Substitutions in a minibinder against a Lysobacter DUF2489 protein

The target is a DUF2489 domain-containing protein from an unclassified Lysobacter, possibly a single domain of it.

Target sequence: MDAETLRFLITIVGATATFCWGLWTWRTARRDQLQAQRQEGERLAEARRIEATRPFLEKQLELYAEAARVCARIASAHDGADAVARFWELYWGELALVENREVEAKMVQFGQALQYMPEDRSELRHRALELAAACRASLARSWGVDAWVAPDLASERSGPPKRA

Starting binder: DREFADLRSEEGIVEARRRFARLLLRLRADPSSRRLLREYRELTEHIVHYMPPQRDFFARILREIARAAERERRR

This is the structural model for those sequences.
């Protein structure tokens, strides 16, 4: 076998190896790029979901903080008449549209205590603490977990599992 | 037909709260609407039947709506 034939074979083998290596690296880079694009698309979709719910969540936070504050003022007898008037505005107003079931129940319970037992400061303080706890629990769900609901978790919105 | 909920039940109170809150939002946007003001009077009279102390509160809110309607006319 002469040197020119050997050089030709080495060139063919080298060109084939370079081409195969190029295809492999291109395929790997394309796979990595597609994976990065998918990850970026997932982050953008999550950001859009958060932005779509942000006005509601900000309003909920504002109204819950105000409701807890107002109920505490009523229970302490500080600015009683103004606080009572503001409580009923929240009770009959915008809070009823943003509250979850737990906050709803505690608002109704405080309202009944205020209506029928307005002089019972111990009862009002107890109900105000229960409302504040319900508001904190609702905010934890709204800002942490429930704003990021996967489709397979949607059935949990129909209610908690029944216990006997 | 069920125009207004029975306020003896918690479910009725919850429904009335939601209905009134939505009515207030609509009245805030259009405080001069005769239809909305009539609905306000009907709903609040129903609530006051079960919760008489609320009469003074609903009267105060109605005066605030009337002041908003007055401001809207002066623009």
């Amino acid at each position: 076998m002469d040197a020119e034939t050997l050089r030709f074979l080495i060139t063919i083998v080298g060109a084939t190896a370079t081409f195969c290596w190029g295809l492999w690296t291109w395929r790997t880079a394309r796979r990595d790029q597609l994976q990065a694009q998918r990850q970026e698309g997932e982050r953008l979709a999550e950001a859009r979901r958060i932005e779509a719910t942000r006005p509601f969540l900000e309003k909920q936070l504002e109204l819950y903080a105000e409701a807890a504050r107002v109920c505490a003022r009523i229970a302490s007898a500080h600015d009683g008449a103004d606080a009572v008037a503001r409580f009923w505005e929240l009770y009959w107003g915008e809070l009823a549209l943003v509250e979850n079931r737990e906050v709803e129940a505690k608002m109704v319970q405080f309202g009944q205590a205020l209506q029928y037992m307005p002089e019972d400061r111990s009862e009002l303080r107890h109900r105000a603490l229960e409302l504040a706890a319900a508001c904190r629990a609702s905010l934890a769900r709204s800002w942490g977990v429930d704003a990021w609901v996967a489709p397979d978790l949607a059935s949990e919105r129909s209610g908690p599992p029944k216990r006997a | 037909d069920r125009e207004f909920a029975d306020l003896r039940s918690e479910e009725g109170i919850v429904e009335a709260r939601r209905r009134f809150a939505r009515l207030l939002l609509r009245l805030r946007a259009d405080p001069s609407s005769r239809r909305l003001l009539r609905e306000y009077r009907e709903l609040t009279e129903h609530i006051v039947h079960y919760m008489p102390p609320q009469r003074d509160f609903f009267a105060r809110i109605l005066r605030e709506i009337a002041r908003a309607a007055e401001r809207e006319r002066r623009r």

All structures and effects described here come from computational prediction, not from measurement.

1. The first candidate carries S9T and Q54F. Binder loop residue S9 has no consistent contact, while Q54, in helix 3, lies against target W88 and hydrogen-bonds to W92. The pair is predicted to be neutral. F54 keeps the W88 contact but loses the hydrogen bond, and binder M51 leaves W92. The starting design remains the incumbent.

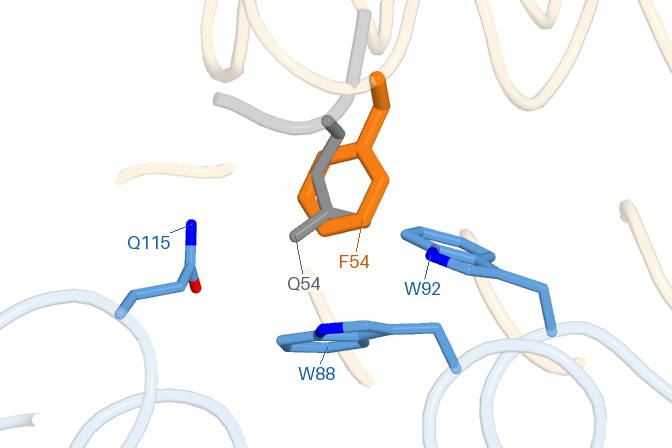
Q54F near target W88, W92 and Q115, with the old side chain gray, the new one orange and target residues blue. Only one of the repeated predictions is pictured each time, with dashes for its possible hydrogen bonds; some don't hold up in repeat predictions, and the text doesn't count them.

2. I13F and R17K alter helix 1. I13 touches target V108; R17 rests against Y91 and W92, hydrogen-bonds to the Y91 backbone and forms a salt bridge with E99. This candidate is predicted to bind worse. F13 adds target W88, Y91 and Q112, and K17 keeps the polar bonds but loses W92. The binder shifts, detaching its V14, A21 and L25, which may outweigh the added contacts.

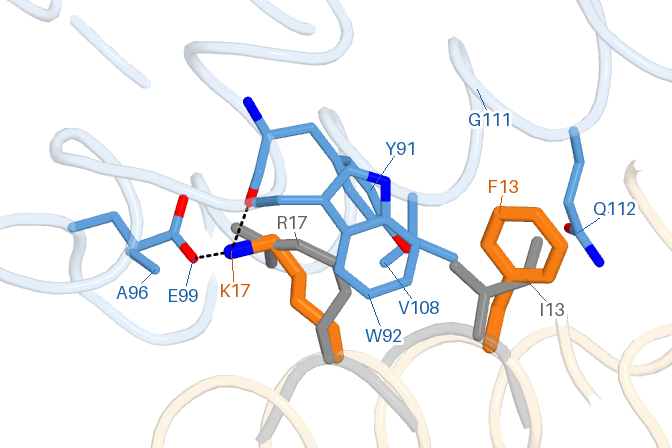
R17K and I13F near target Y91, W92, E99 and V108, with the old binder superposed on the new pose.

3. L25K and I47Q replace hydrophobic residues that contact target L97 and W92, respectively. Predicted affinity is essentially unchanged. K25 only grazes L97, but Q47 still meets W92 and binder P53 gains target Q115, so losses and gains may cancel.

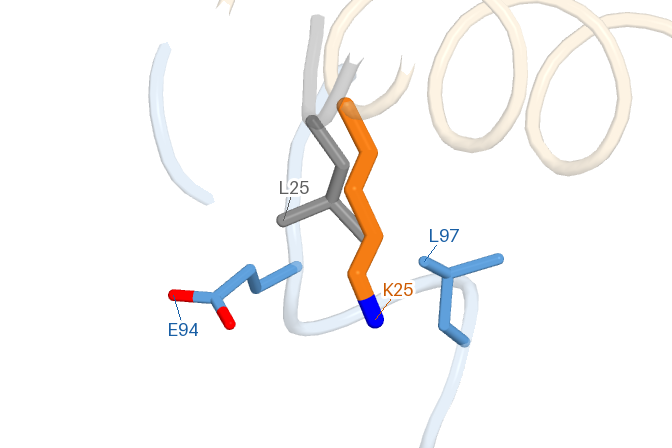
L25K beside target E94 and L97.

4. R22A shortens a side chain that brushes target L97, and M51F replaces a loop residue touching W92 and Q115. The modelled interaction gets weaker. F51 adds target W88, but A22 makes no lasting contact and binder A21 loses L97. The ring may fit the loop site at the expense of helix 1, although neither substitution is isolated.

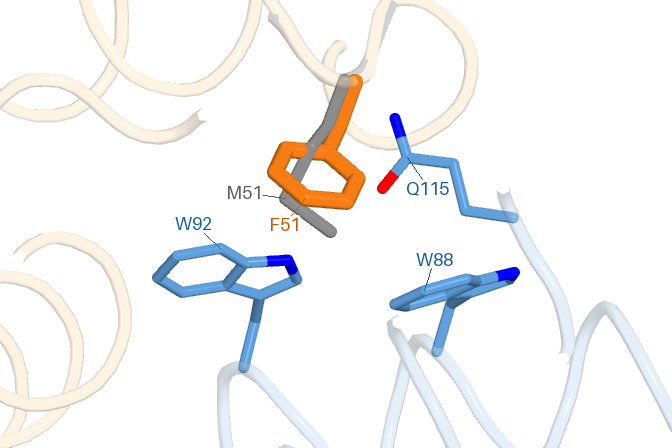
M51F among target W88, W92 and Q115, with the old binder superposed on the new pose.

5. A16L enlarges a residue at the edge of target W92, and R17Y replaces the arginine bonded to Y91 and E99. Predicted affinity is far lower. No reliable binding arrangement emerges, so new contacts cannot be assigned. Tyrosine lacks the charge to pair with E99, a plausible cause, but crowding by L16 is also possible.

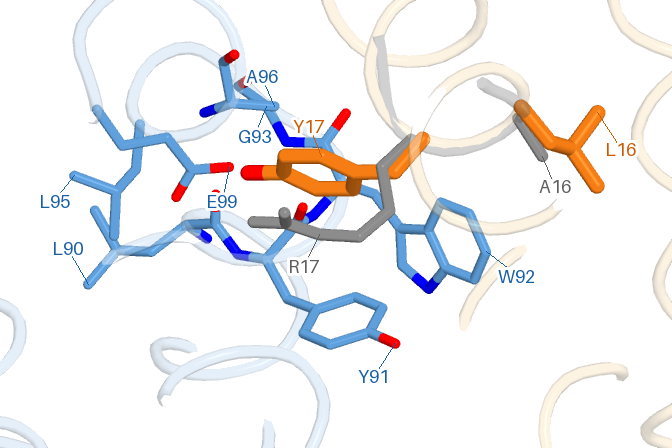
R17Y and A16L near target Y91, W92 and E99, with the variant placed on the earlier pose.

6. L25F and F57L exchange leucine and phenylalanine at two sites. L25 contacts target L97, and F57 lies against W88, E89 and W92. The candidate is predicted to bind far better and becomes the incumbent. Both new residues keep the same partners, so the contacts alone do not explain the gain. A larger surface against L97 or an easier fit beside the tryptophans could contribute.

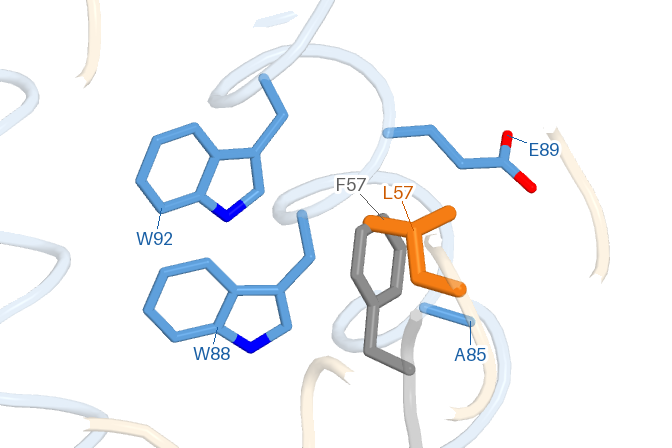
F57L beside target A85, W88, E89 and W92.

7. F25Y adds a hydroxyl to the ring contacting target L97, and F58L shrinks a residue touching W92. Together they are expected to hurt. L58 retains W92 and binder R8 gains a backbone hydrogen bond to target Q112, but Y25 and A21 both lose L97. Release of this hydrophobic patch is a likely reason.

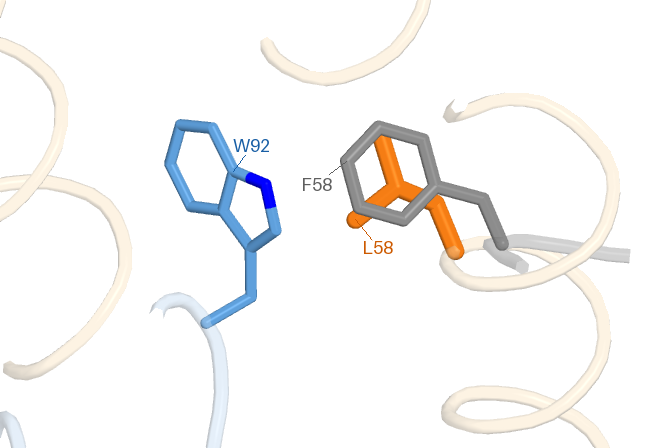
F58L next to target W92.

8. This candidate combines F20L and M51Y. F20 contacts target W92, and M51 now spans W88, W92 and Q115. The combination is predicted to be deleterious. L20 still reaches W92, but Y51 loses Q115 and binder Q54 loses its hydrogen bond to W92. As with phenylalanine, a large ring at position 51 may disturb other contacts, though F20L could share responsibility.

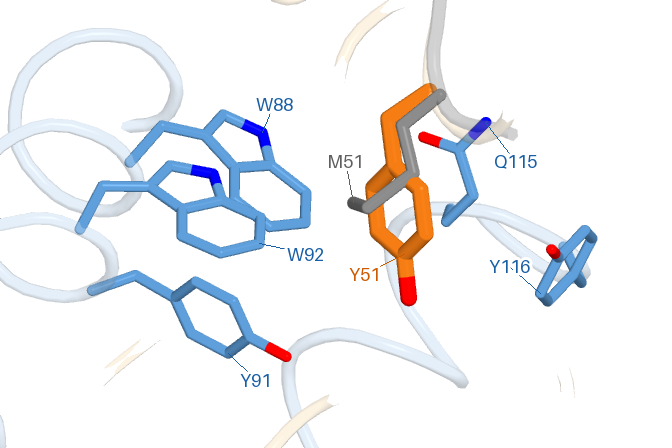
M51Y near target W88, Y91, W92, Q115 and Y116.

9. L24F enlarges a residue that skims target W92, and Q54R replaces the glutamine that touches W88 and hydrogen-bonds to W92. The modelled interaction gets much weaker. F24 reaches target L97 while binder A21 loses it. R54 keeps only W88, and binder L57 separates from W92. The two larger side chains may prevent close seating on both patches.

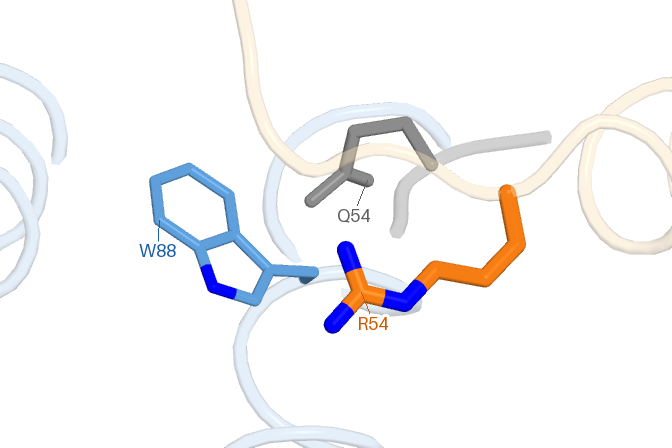
Q54R beside target W88, with the old binder superposed on the new pose.

10. R17I and A21G change the arginine bonded to target Y91 and E99 and the alanine nestled against A96 and L97. The candidate is predicted to bind far worse, and its placement on the target is uncertain. Isoleucine cannot supply arginine's polar bonds, while glycine removes a contacting methyl group and tends to destabilize helices. Either could account for the result.

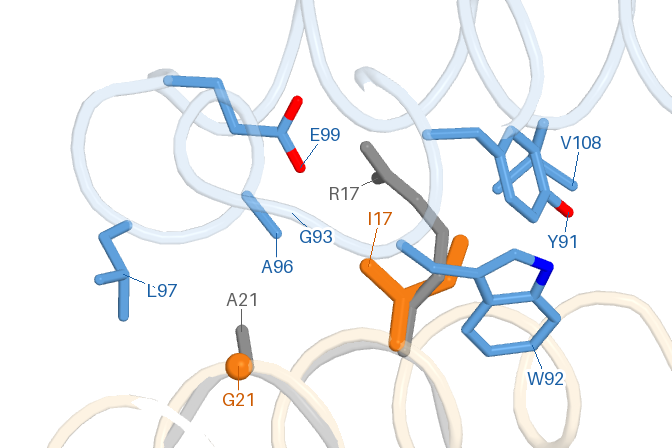
R17I and A21G near target Y91, E99, A96 and L97, with the variant placed on the earlier pose.

11. E10R reverses a charge lying loosely beside target A105, V108, Q109 and Q112, while R17Y again replaces the partner of Y91 and E99. The pair is expected to hurt severely. Again no dependable complex is obtained. R17Y is shared with candidate 5, which points toward loss of the arginine as the cause.

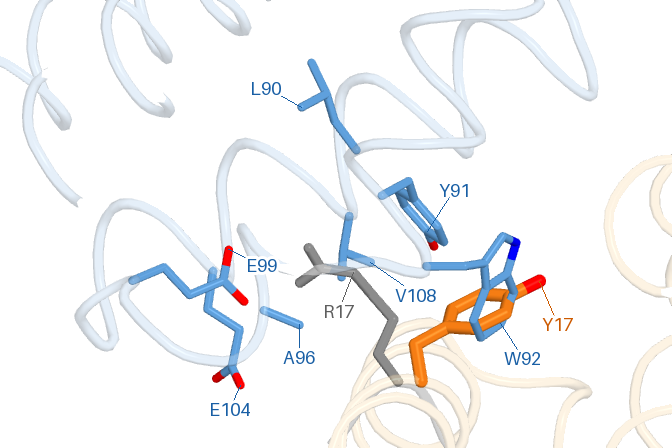
R17Y near target Y91, W92 and E99, with the variant placed on the earlier pose.

12. E10L replaces the same peripheral glutamate, and A21R lengthens the residue facing target A96 and L97. Predicted affinity falls sharply. L10 gains a firmer contact with target V108 and R21 keeps both neighbors, so no lost contact explains the drop. A long, charged side chain may be poorly accommodated in the small hydrophobic site at position 21.

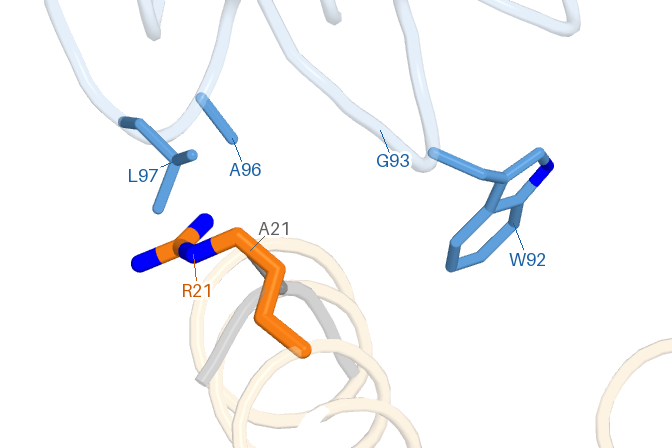
A21R near target W92, G93, A96 and L97.

13. F20H changes a ring lying against target W92, and I61F changes a helix 3 residue with no regular target contact. The candidate is predicted to bind better and becomes the incumbent, retaining L25F and F57L. H20 preserves the W92 contact and adds a hydrogen bond to its backbone, which phenylalanine's side chain cannot make. F61 reaches target E89. Either addition, or both, may underlie the gain.

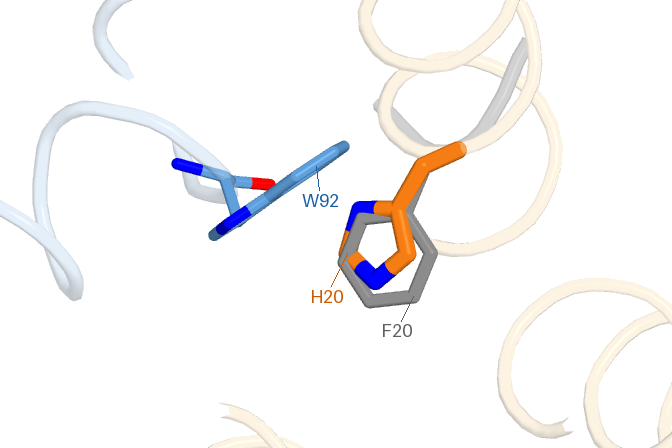
F20H beside target W92.

14. Q54F is paired with R60Y. Q54 contacts target W88 and hydrogen-bonds to W92, and R60 forms a salt bridge with E89. The modelled interaction weakens. F54 touches both tryptophans without the hydrogen bond, Y60 only brushes E89, and binder M51 loses W88, W92 and Q115. Q54F was tolerated in candidate 1, so its effect may depend on the surrounding sequence.

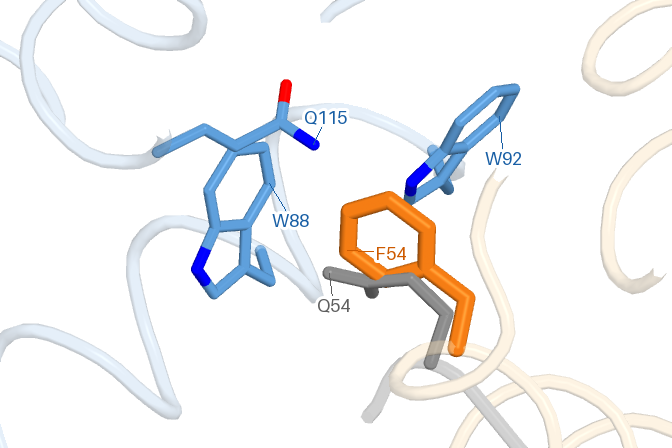
Q54F among target W88, W92 and Q115.

15. R2E alters a loop residue with no persistent contact, and A16S alters one just within reach of target W92. The substitutions are predicted to be neutral. E2 stays unengaged, S16 settles against W92, and binder R60 lies closer along target E89. These adjustments appear too minor to matter.

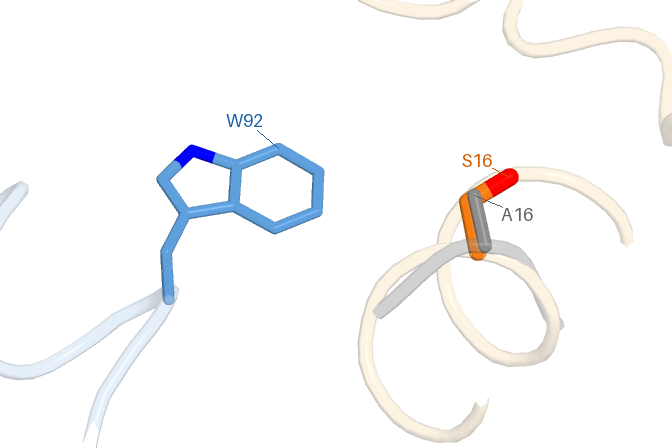
A16S next to target W92.

16. R22M replaces a residue grazing target L97, and R60Y again replaces the salt-bridge partner of E89. Predicted affinity stays about level. M22 and Y60 touch those residues only lightly. The salt bridge therefore seems dispensable, and the decline in candidate 14 more likely involves Q54F and the displacement of M51.

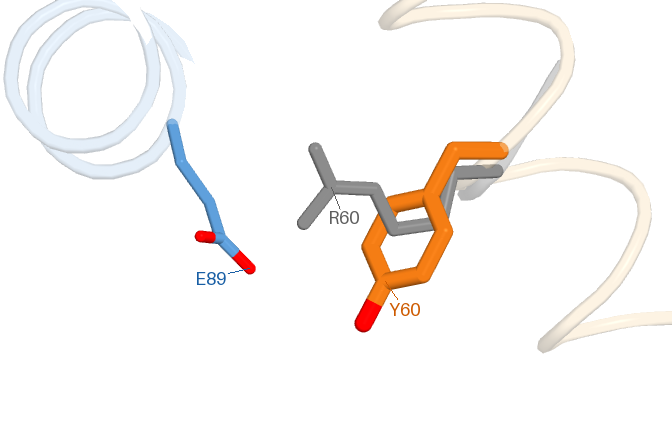
R60Y beside target E89.

17. S9Q changes a loop residue marginally touching target Q112, and M51H replaces the methionine spanning W88, W92 and Q115. The candidate is predicted to bind about as well as the incumbent. Q9 has no stable partner. H51 gives up both tryptophans but keeps Q115 and hydrogen-bonds to it, which may compensate.

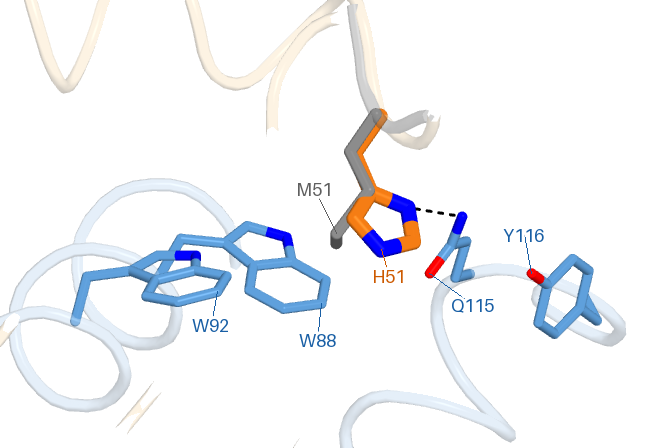
M51H near target W88, W92, Q115 and Y116.

18. R2D changes the unengaged loop arginine, and E10D shortens the glutamate loosely adjoining target V108, Q109 and Q112. The pair is expected to make little difference. D2 finds no partner, and D10 hydrogen-bonds to Q112. Such a peripheral bond may gain little over hydrogen bonding to water.

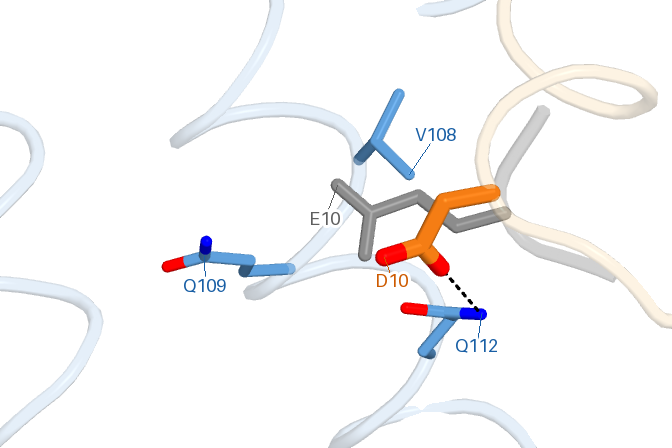
E10D near target V108, Q109 and Q112.

The best design is candidate 13, which carries F20H, L25F, F57L and I61F. It is predicted to bind far better than the starting binder, with a confidently modelled interface.

Final binder: DREFADLRSEEGIVEARRRHARLLFRLRADPSSRRLLREYRELTEHIVHYMPPQRDLFARFLREIARAAERERRR

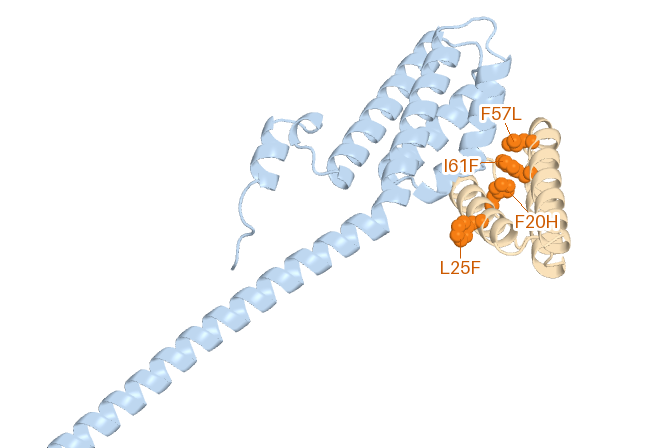
The final complex, with the target pale blue, the binder pale orange and side chains that differ from the start shown as orange spheres.

The predictions favor a binder that surrounds target W92 and its neighbor W88 with closely fitting side chains. Binder I47, M51, L57 and F58 supply hydrophobic surface, while H20 and Q54 combine contact with hydrogen bonds to W92. F61 extends the interface to target E89, where the R60 salt bridge appears optional.

Along helix 1, the predictions favor arginine at position 17, bonded to the target Y91 backbone and E99; every candidate replacing it is predicted to bind worse. Target L97 is best served by alanine at 21 and phenylalanine at 25. Binder I13 and V14 cover target V108, and R18 pairs with E104. Because substitutions came in pairs, these individual preferences remain inferences.

The predictions disfavor glycine or arginine at 21, tyrosine at 25, phenylalanine or tyrosine at 51, and bulky replacements at 24 and 54 together. Above all, they argue against adding contacts in one place at the cost of pulling binder A21 away from target L97.